The binder covers a surface of Hfq, an RNA chaperone from Paenibacillus, that runs from the N-terminal helix across several strands and out along the C-terminal tail. Hydrophobic side chains mingle here with lysines and arginines.

The target sequence is MVRIKVQEHFLNQLVSEKMMVTLITKNGVRMQGTITCFDTYSILLQTDLKSNLINKAAISTIVPSKRVSLSNHNDRGNTTN

The starting design, a helical minibinder of 70 residues, is SDPIMDKLAEIAEEVTEEYLEKGMTKKELGKLLEERFRRFLKEMGVSEEEIEEYLQYTMFFFNFADENQQ

Co-folded model of the target and the binder:
């Protein structure tokens, strides 16, 4: 099972650090810019002077220009047992 | 910029082009991305623990698409 909290943590780090990323869509478009905000289904990628709204389902990968620290990931495993 | 991250971006672009050229499924795209990332990282001498971190950075959105949330 994939947890949305991990994805949101990752995106929050990219937004917080204003990390330059390379985004590659599944139809082969390569974009480079910073992620300014996101929601459950979409991200907003700011390139040069244009903001691009990109559906997460259309994304092949997002590659940050530098390593992103995910070691703060909650390893407590917040389960409902 | 991190040279390893730059190379991962190049690999992702190459794999996505193969996906488009060969008419692969989204599932096959994801598997090929992971395979190519792992191969490169192992060649660079990256530890298995760090490899999983790199994969988390680059595979998040592919694995978190609506059809893959299970």

All structures and binding changes here are computed, and none is measured. Residues belong to the binder unless I assign them to the target, and the current lead is initially the starting design.

We begin with T16->Y + F60->I + F61->I + N63->M. T16 lies against target I24 and K26 and hydrogen-bonds to target S60. In the loop after helix 3, F60 covers target V6 and Q7, F61 nestles among target Q7, F10, L11, K56, I59 and I62, and N63 has no stable partner. Computed binding goes down sharply, and the mutant cannot be placed reliably. Crowding at 16 or a poorer fit of branched side chains in the loop could be responsible.

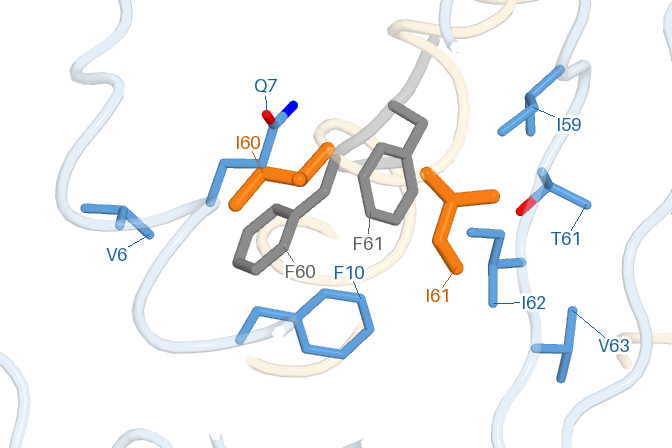
F61->I and F60->I, overlaid on the earlier pose near target V6, Q7, F10 and I62, with old side chains gray, new ones orange and target residues blue. Here and below, any dashes link polar atoms that lie close in one sampled model; some don't hold up in repeat predictions, and the text doesn't count them.

In L8->H + A9->L + E53->D + F62->L, L8 only grazes target V63, while A9 sits against target T22 and V63. E53 forms a salt bridge with target R67, and F62 leans on target K26. Predicted affinity is lower. The pose is uncertain, though leucine may be too large for the space alanine fills.

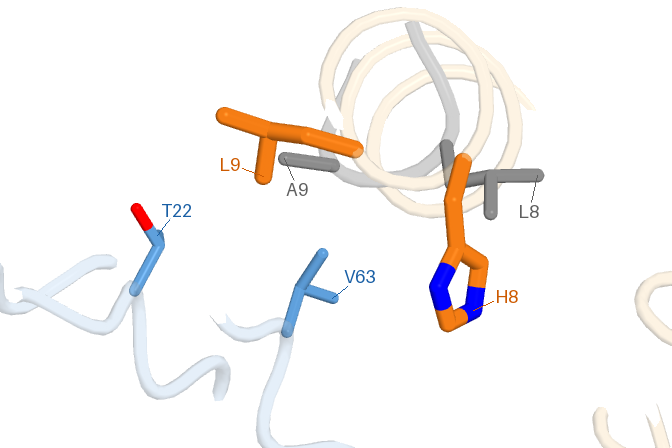
A9->L and L8->H beside target T22 and V63.

Next comes D2->I + L33->R + Y54->A + F64->D. D2 makes a backbone hydrogen bond with target S65, L33 brushes target S60, Y54 rests on target R67, and F64 on target Q7. The result is a large predicted loss, with no dependable pose. Putting charges in place of two hydrophobic side chains may disturb the fold as well as the interface.

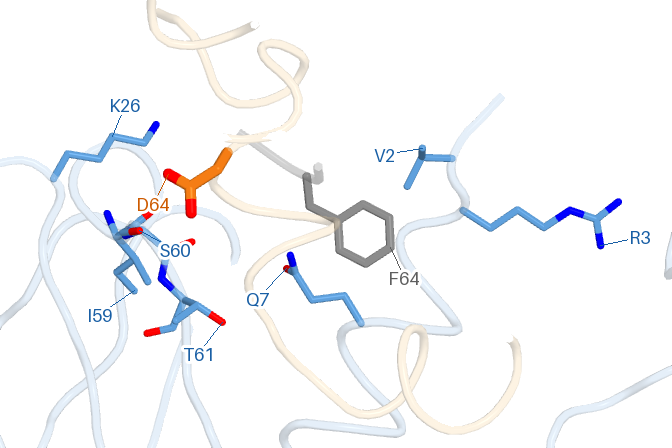
F64->D, overlaid on the earlier pose near target R3, Q7 and K26.

D2->L + E13->L + E53->R + Q70->L changes the residue paired with target S65, the glutamates bridging to target R30 and R67, and a terminal residue with no lasting contact. This mutant is expected to reduce affinity. Its placement is unclear, but shedding three acids together plausibly suits this basic surface poorly.

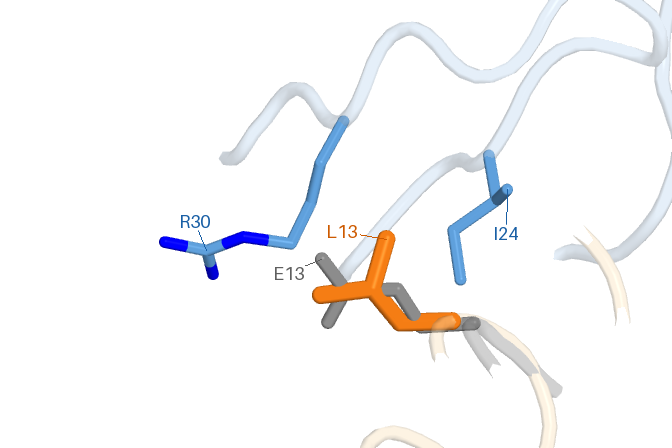
E13->L with target I24 and R30.

With E17->Q + T58->L, we alter a helix 1 glutamate that has no regular partner and a helix 3 threonine that touches target V63 and hydrogen-bonds through backbone to target T61. Computed binding goes up, and both substitutions enter the current lead. Q17 hydrogen-bonds to the backbone of target G28, L58 stays on target V63, and Q56 and Y57 pick up target L70 and P64, respectively. The amide can donate a hydrogen bond where a carboxylate cannot, and leucine suits a greasy neighbor, so either may contribute.

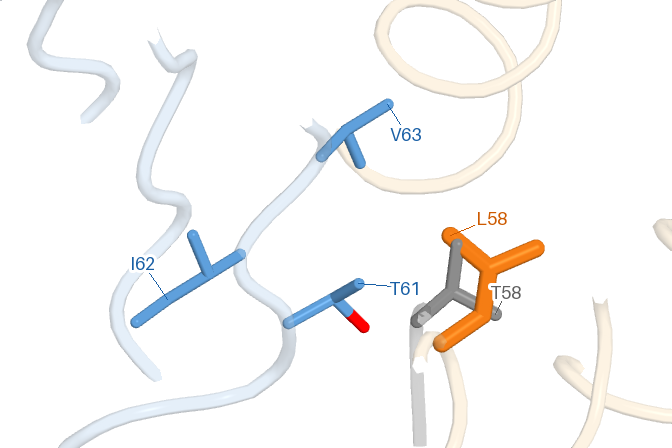
T58->L against target T61, I62 and V63.

L8->E + A12->V + L20->Y + F61->W involves light contacts from L8 to target V63 and from A12 to target I24 and T61, along with L20 on target N27 and F61 in its pocket by target I59 and I62. Predicted affinity is much lower. No convincing pose emerges, and I suspect the added bulk at 12, 20 or 61 is hard to accommodate.

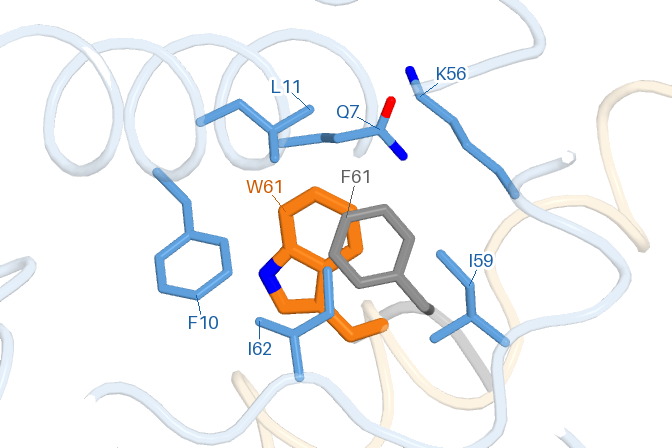
F61->W, overlaid on the earlier pose among target Q7, F10, L11, K56, I59 and I62.

In E53->R + Y57->F, the glutamate pairs with target R67 and the tyrosine lies across target F10, P64, V68 and L70. Computed binding is essentially unchanged, so the current lead stays. R53 just reaches target L70, and F57 keeps most of the hydrophobic patch. D2 now pairs with target R67, perhaps making up for the lost bridge, and the tyrosine hydroxyl looks dispensable.

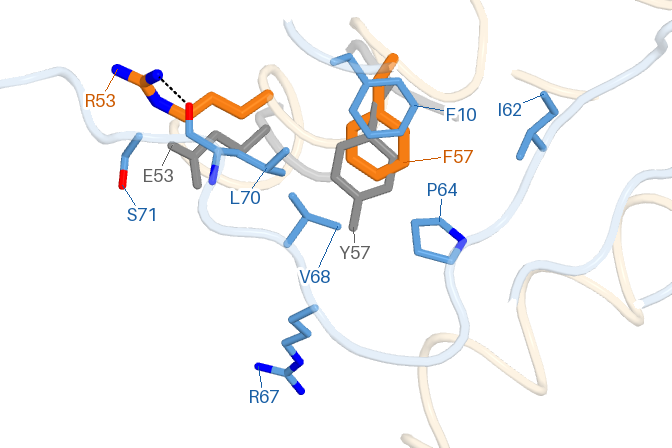
Y57->F and E53->R near target F10, P64, R67, V68 and L70.

Now take E10->A + F37->L + L58->F + F61->D. E10 and F37 skim target R30 and T61, respectively, L58 contacts target V63, and F61 fills its pocket. There is no appreciable predicted gain or loss. D61 forms a salt bridge with target K26, while F58 meets target F10 and P64 and makes a backbone hydrogen bond with target I62. This rearrangement may offset the loss of the ring at 61, so it does not show that aspartate alone would be tolerated.

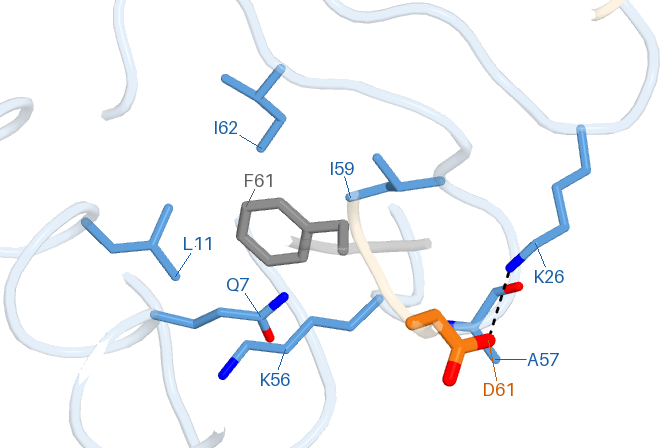
F61->D with target Q7, K26, K56, I59 and I62.

L8->V + E13->Y + L33->S + F37->Q replaces E13, which touches target I24 and bridges to target R30, and three residues with marginal contacts at target V63, S60 and T61. Predicted affinity is about the same. V8 settles on target V63, positions 33 and 37 lose touch, and Y13 lies against target I24 and R30. A ring along the arginine can apparently stand in for the salt bridge.

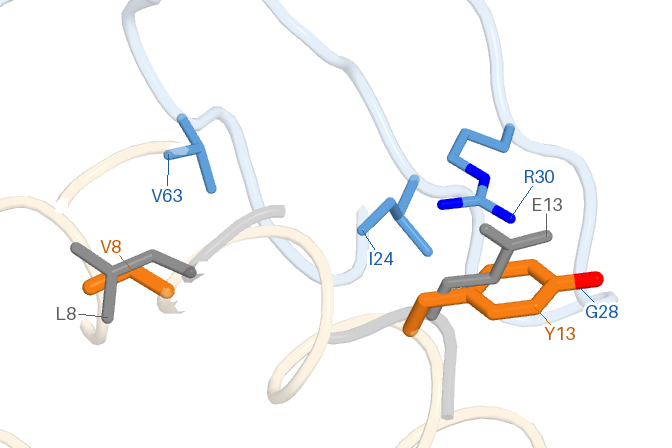
E13->Y and L8->V near target I24, R30 and V63.

In M5->F + E10->I + F64->Y + E67->M, M5 runs along target P64 through R67 and F64 contacts target Q7 and K56, while E10 and E67 graze target R30 and R3, respectively. Computed binding holds level. F5 covers the same stretch, I10 has no stable partner, M67 rests on target R3, and Y64 only brushes that arginine. These look like exchanges of comparable contacts.

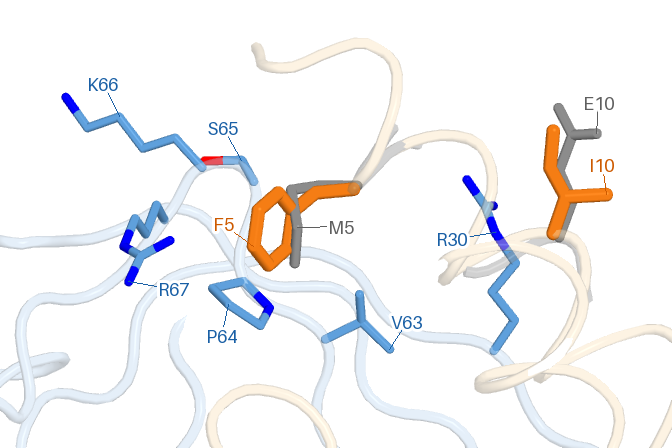
M5->F and E10->I with target R30 and the stretch from V63 to R67.

A12->Q + F61->Y changes the alanine lying near target I24 and T61, and the phenylalanine held by target Q7, K56, I59 and I62. A steep predicted loss follows, and the pose is unresolved. Glutamine may crowd the strands, or the added hydroxyl may not fit the pocket. As in the earlier mutant enlarging both positions, the effects cannot be separated.

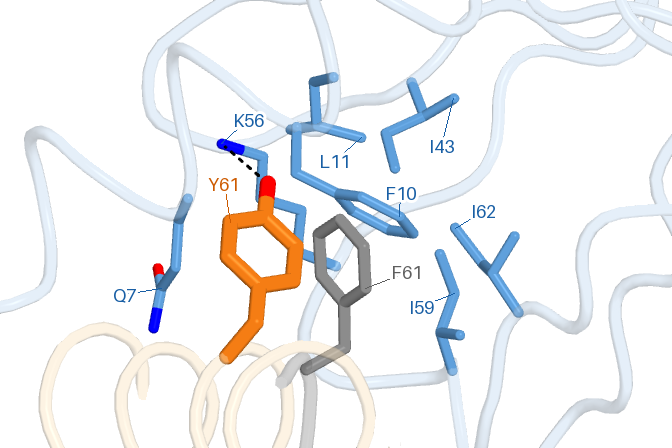
F61->Y among target Q7, F10, L11, I43, K56, I59 and I62.

For T16->I + E35->K + Q56->N + F60->P, the starting contacts are T16 with target I24, K26 and S60, Q56 with target L70, and F60 with target V6, Q7 and F10, while E35 has none that persists. This combination is expected to reduce affinity greatly. I16 touches target I24 and S60 without the hydrogen bond, and N56 leaves target L70. P60 keeps its neighbors and adds a backbone hydrogen bond to target Q7, but L58 loses target V63 and F61 shifts. Proline may be distorting the loop.

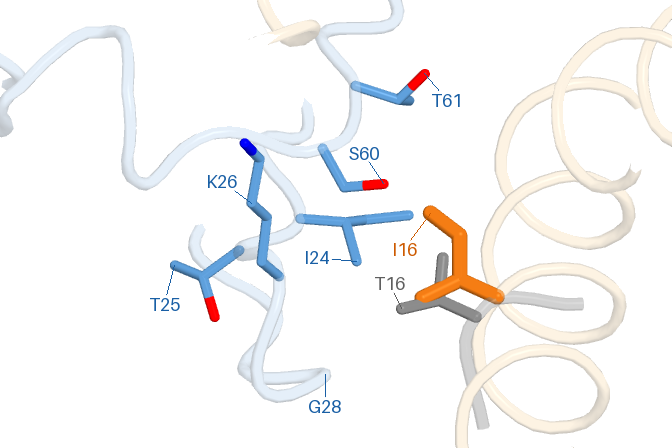
T16->I near target I24, K26, S60 and T61.

In L29->M + E53->I + F60->L + F64->L, L29 grazes target S60, E53 bridges to target R67, F60 covers target V6, Q7 and F10, and F64 meets target Q7 and K56. Predicted affinity hardly moves. L60 keeps the same partners, suggesting that this site need not be aromatic. I53 finds target L70 and H73, which may balance a looser L64 and lost hydrogen bonds at T16 and Q17.

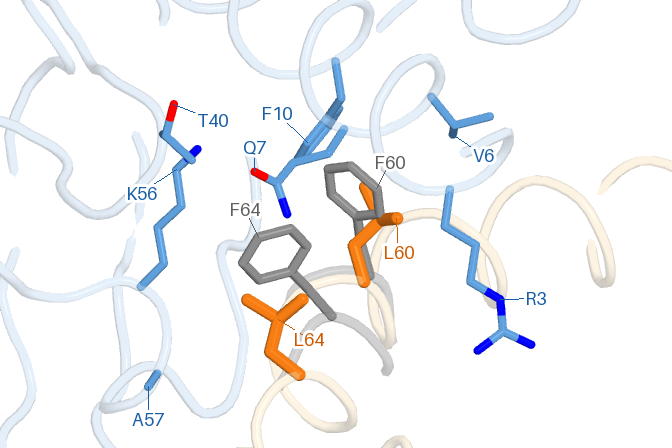
F60->L and F64->L near target V6, Q7, F10 and K56.

The next mutant is T16->V + Y54->I + Y57->I + F64->Y. T16 contacts target I24, K26 and S60, and Y54 leans on target R67. Y57 covers target F10, P64, V68 and L70, and F64 sits by target Q7 and K56. Predicted affinity is higher, and all four substitutions join the current lead. V16 keeps only target I24, I54 leaves the interface, I57 holds the whole hydrophobic patch, and Y64 moves onto target R3, while D2 gains a salt bridge with target R67. Compact nonpolar side chains may seat the helices better, though no single substitution can be credited, and Y64 has already appeared in a neutral mutant.

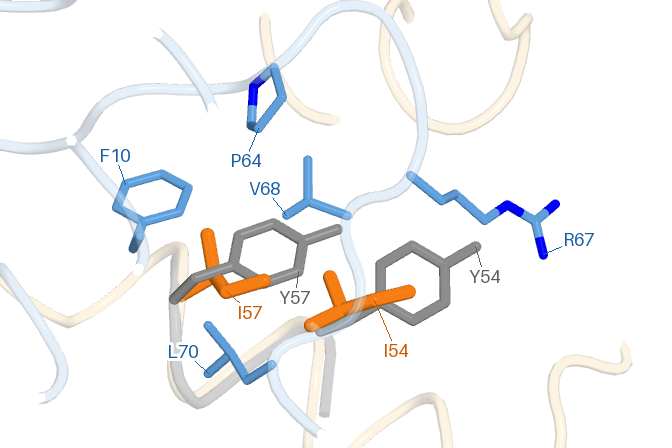
Y57->I and Y54->I with target F10, P64, R67, V68 and L70.

V16->Y + Y19->D + F60->L + Y64->G alters V16 on target I24, Y19 at the edge of target K26, F60 on target V6, Q7 and F10, and Y64 on target R3. Computed binding goes down steeply. The binder adopts a different pose, with Y16 and G64 grazing target R67, D19 out of contact, and L60 on target F10 and P64. Since L60 was tolerated before, bulk at 16 or the loss of a ring at 19 or 64 seems the likelier cause.

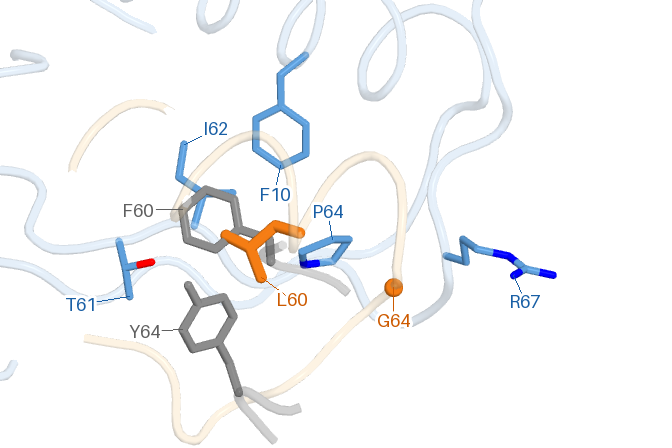
F60->L and Y64->G, with the old binder overlaid on the new pose near target F10, P64 and R67.

Q56->P + F60->P replaces the helix 3 residue touching target L70 and the loop residue over target V6, Q7 and F10. The predicted loss is large. P56 only brushes target V6, and P60 keeps target Q7 and F10, again with a backbone hydrogen bond. E53 loses its hydrogen bond to the backbone of target L70, and F62 leaves target K26. Proline lacks an amide hydrogen and restricts the backbone, so it probably strains this helix and loop.

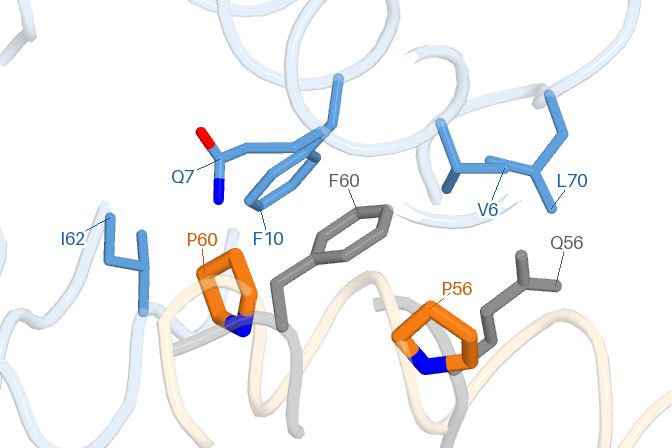
F60->P and Q56->P near target V6, Q7, F10 and L70.

In I4->S + Y64->M, I4 has slight contact with target R67 and Y64 rests on target R3. Predicted affinity is far lower. The pose shifts, S4 loses touch, and M64 turns to target Q7 and K56. L58 loses a backbone hydrogen bond to target T61, and F61 slips away from target I43 and K56. Phenylalanine and leucine were acceptable at 64 in a similar location, so the new contacts alone do not explain the drop.

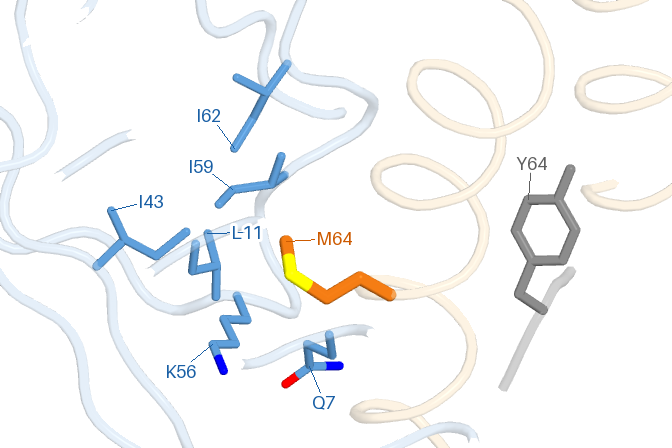
Y64->M, with the old binder overlaid on the new pose near target Q7, I43 and K56.

Y19->F + K26->Q changes two binder residues beside target K26, which the tyrosine grazes and the binder's own K26 lies against. These substitutions are expected to reduce affinity substantially, and no reliable pose is found. Separating two lysines might seem helpful, and the contacts offer no explanation for the result.

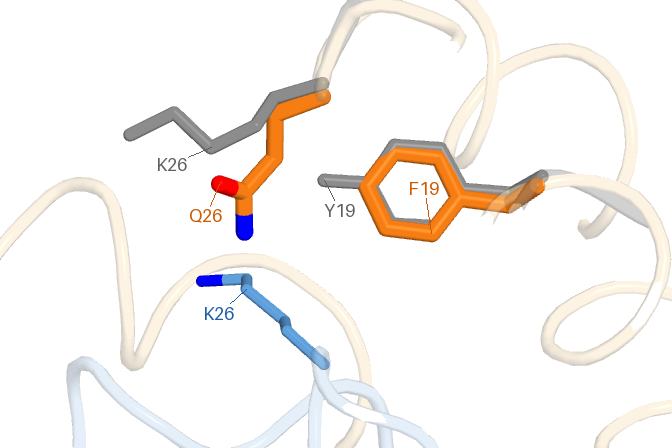
K26->Q and Y19->F, overlaid on the earlier pose beside target K26.

The best design overall carries T16->V + E17->Q + Y54->I + Y57->I + T58->L + F64->Y. Its interface is modelled with confidence, and its predicted affinity is much higher than that of the starting design.

Its sequence is SDPIMDKLAEIAEEVVQEYLEKGMTKKELGKLLEERFRRFLKEMGVSEEEIEEILQILMFFFNYADENQQ

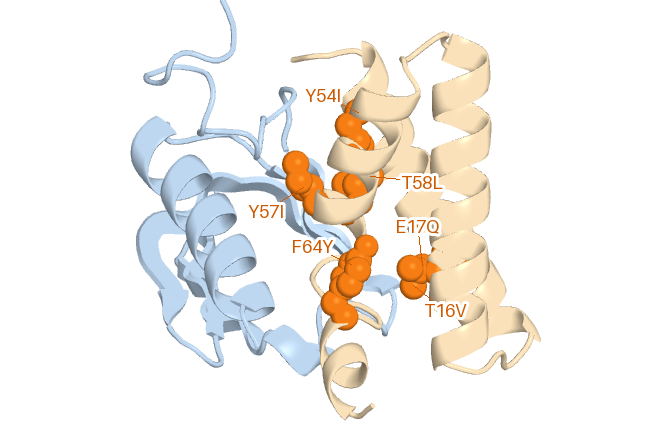
The final complex, with the target pale blue, the binder pale orange and side chains that differ from the start as orange spheres.

For this target, the predictions favor a hydrophobic center built on helix 3 and the following loop. Isoleucine at 57 covers target F10, P64, V68 and L70, though aromatic rings also fit. Leucine at 58 meets target V63, with a backbone hydrogen bond to target T61. Position 60 takes phenylalanine or leucine over target V6, Q7 and F10. Phenylalanine is the safest choice at 61, among target I43, K56, I59 and I62, since the only replacement without a predicted loss came with a new ring at 58.

Along helix 1, the predictions favor methionine or phenylalanine at 5 against the target's tail, alanine at 9 and 12, valine at 16 on target I24, and glutamine at 17 for the backbone of target G28. At the rim, Y64 and E67 engage target R3, E13 pairs with target R30, and D2 and E50 pair with target R67, although some salt bridges can be traded for packing.

The changes to avoid are proline at 56 or 60, added bulk at 9, 12, 16 or 61, and removing several acids that face the target's arginines without compensation. I would also keep I4, Y19, K26 and Y64. Each of these cautions rests on mutants with several substitutions, so the predictions disfavor the combinations more firmly than any one change.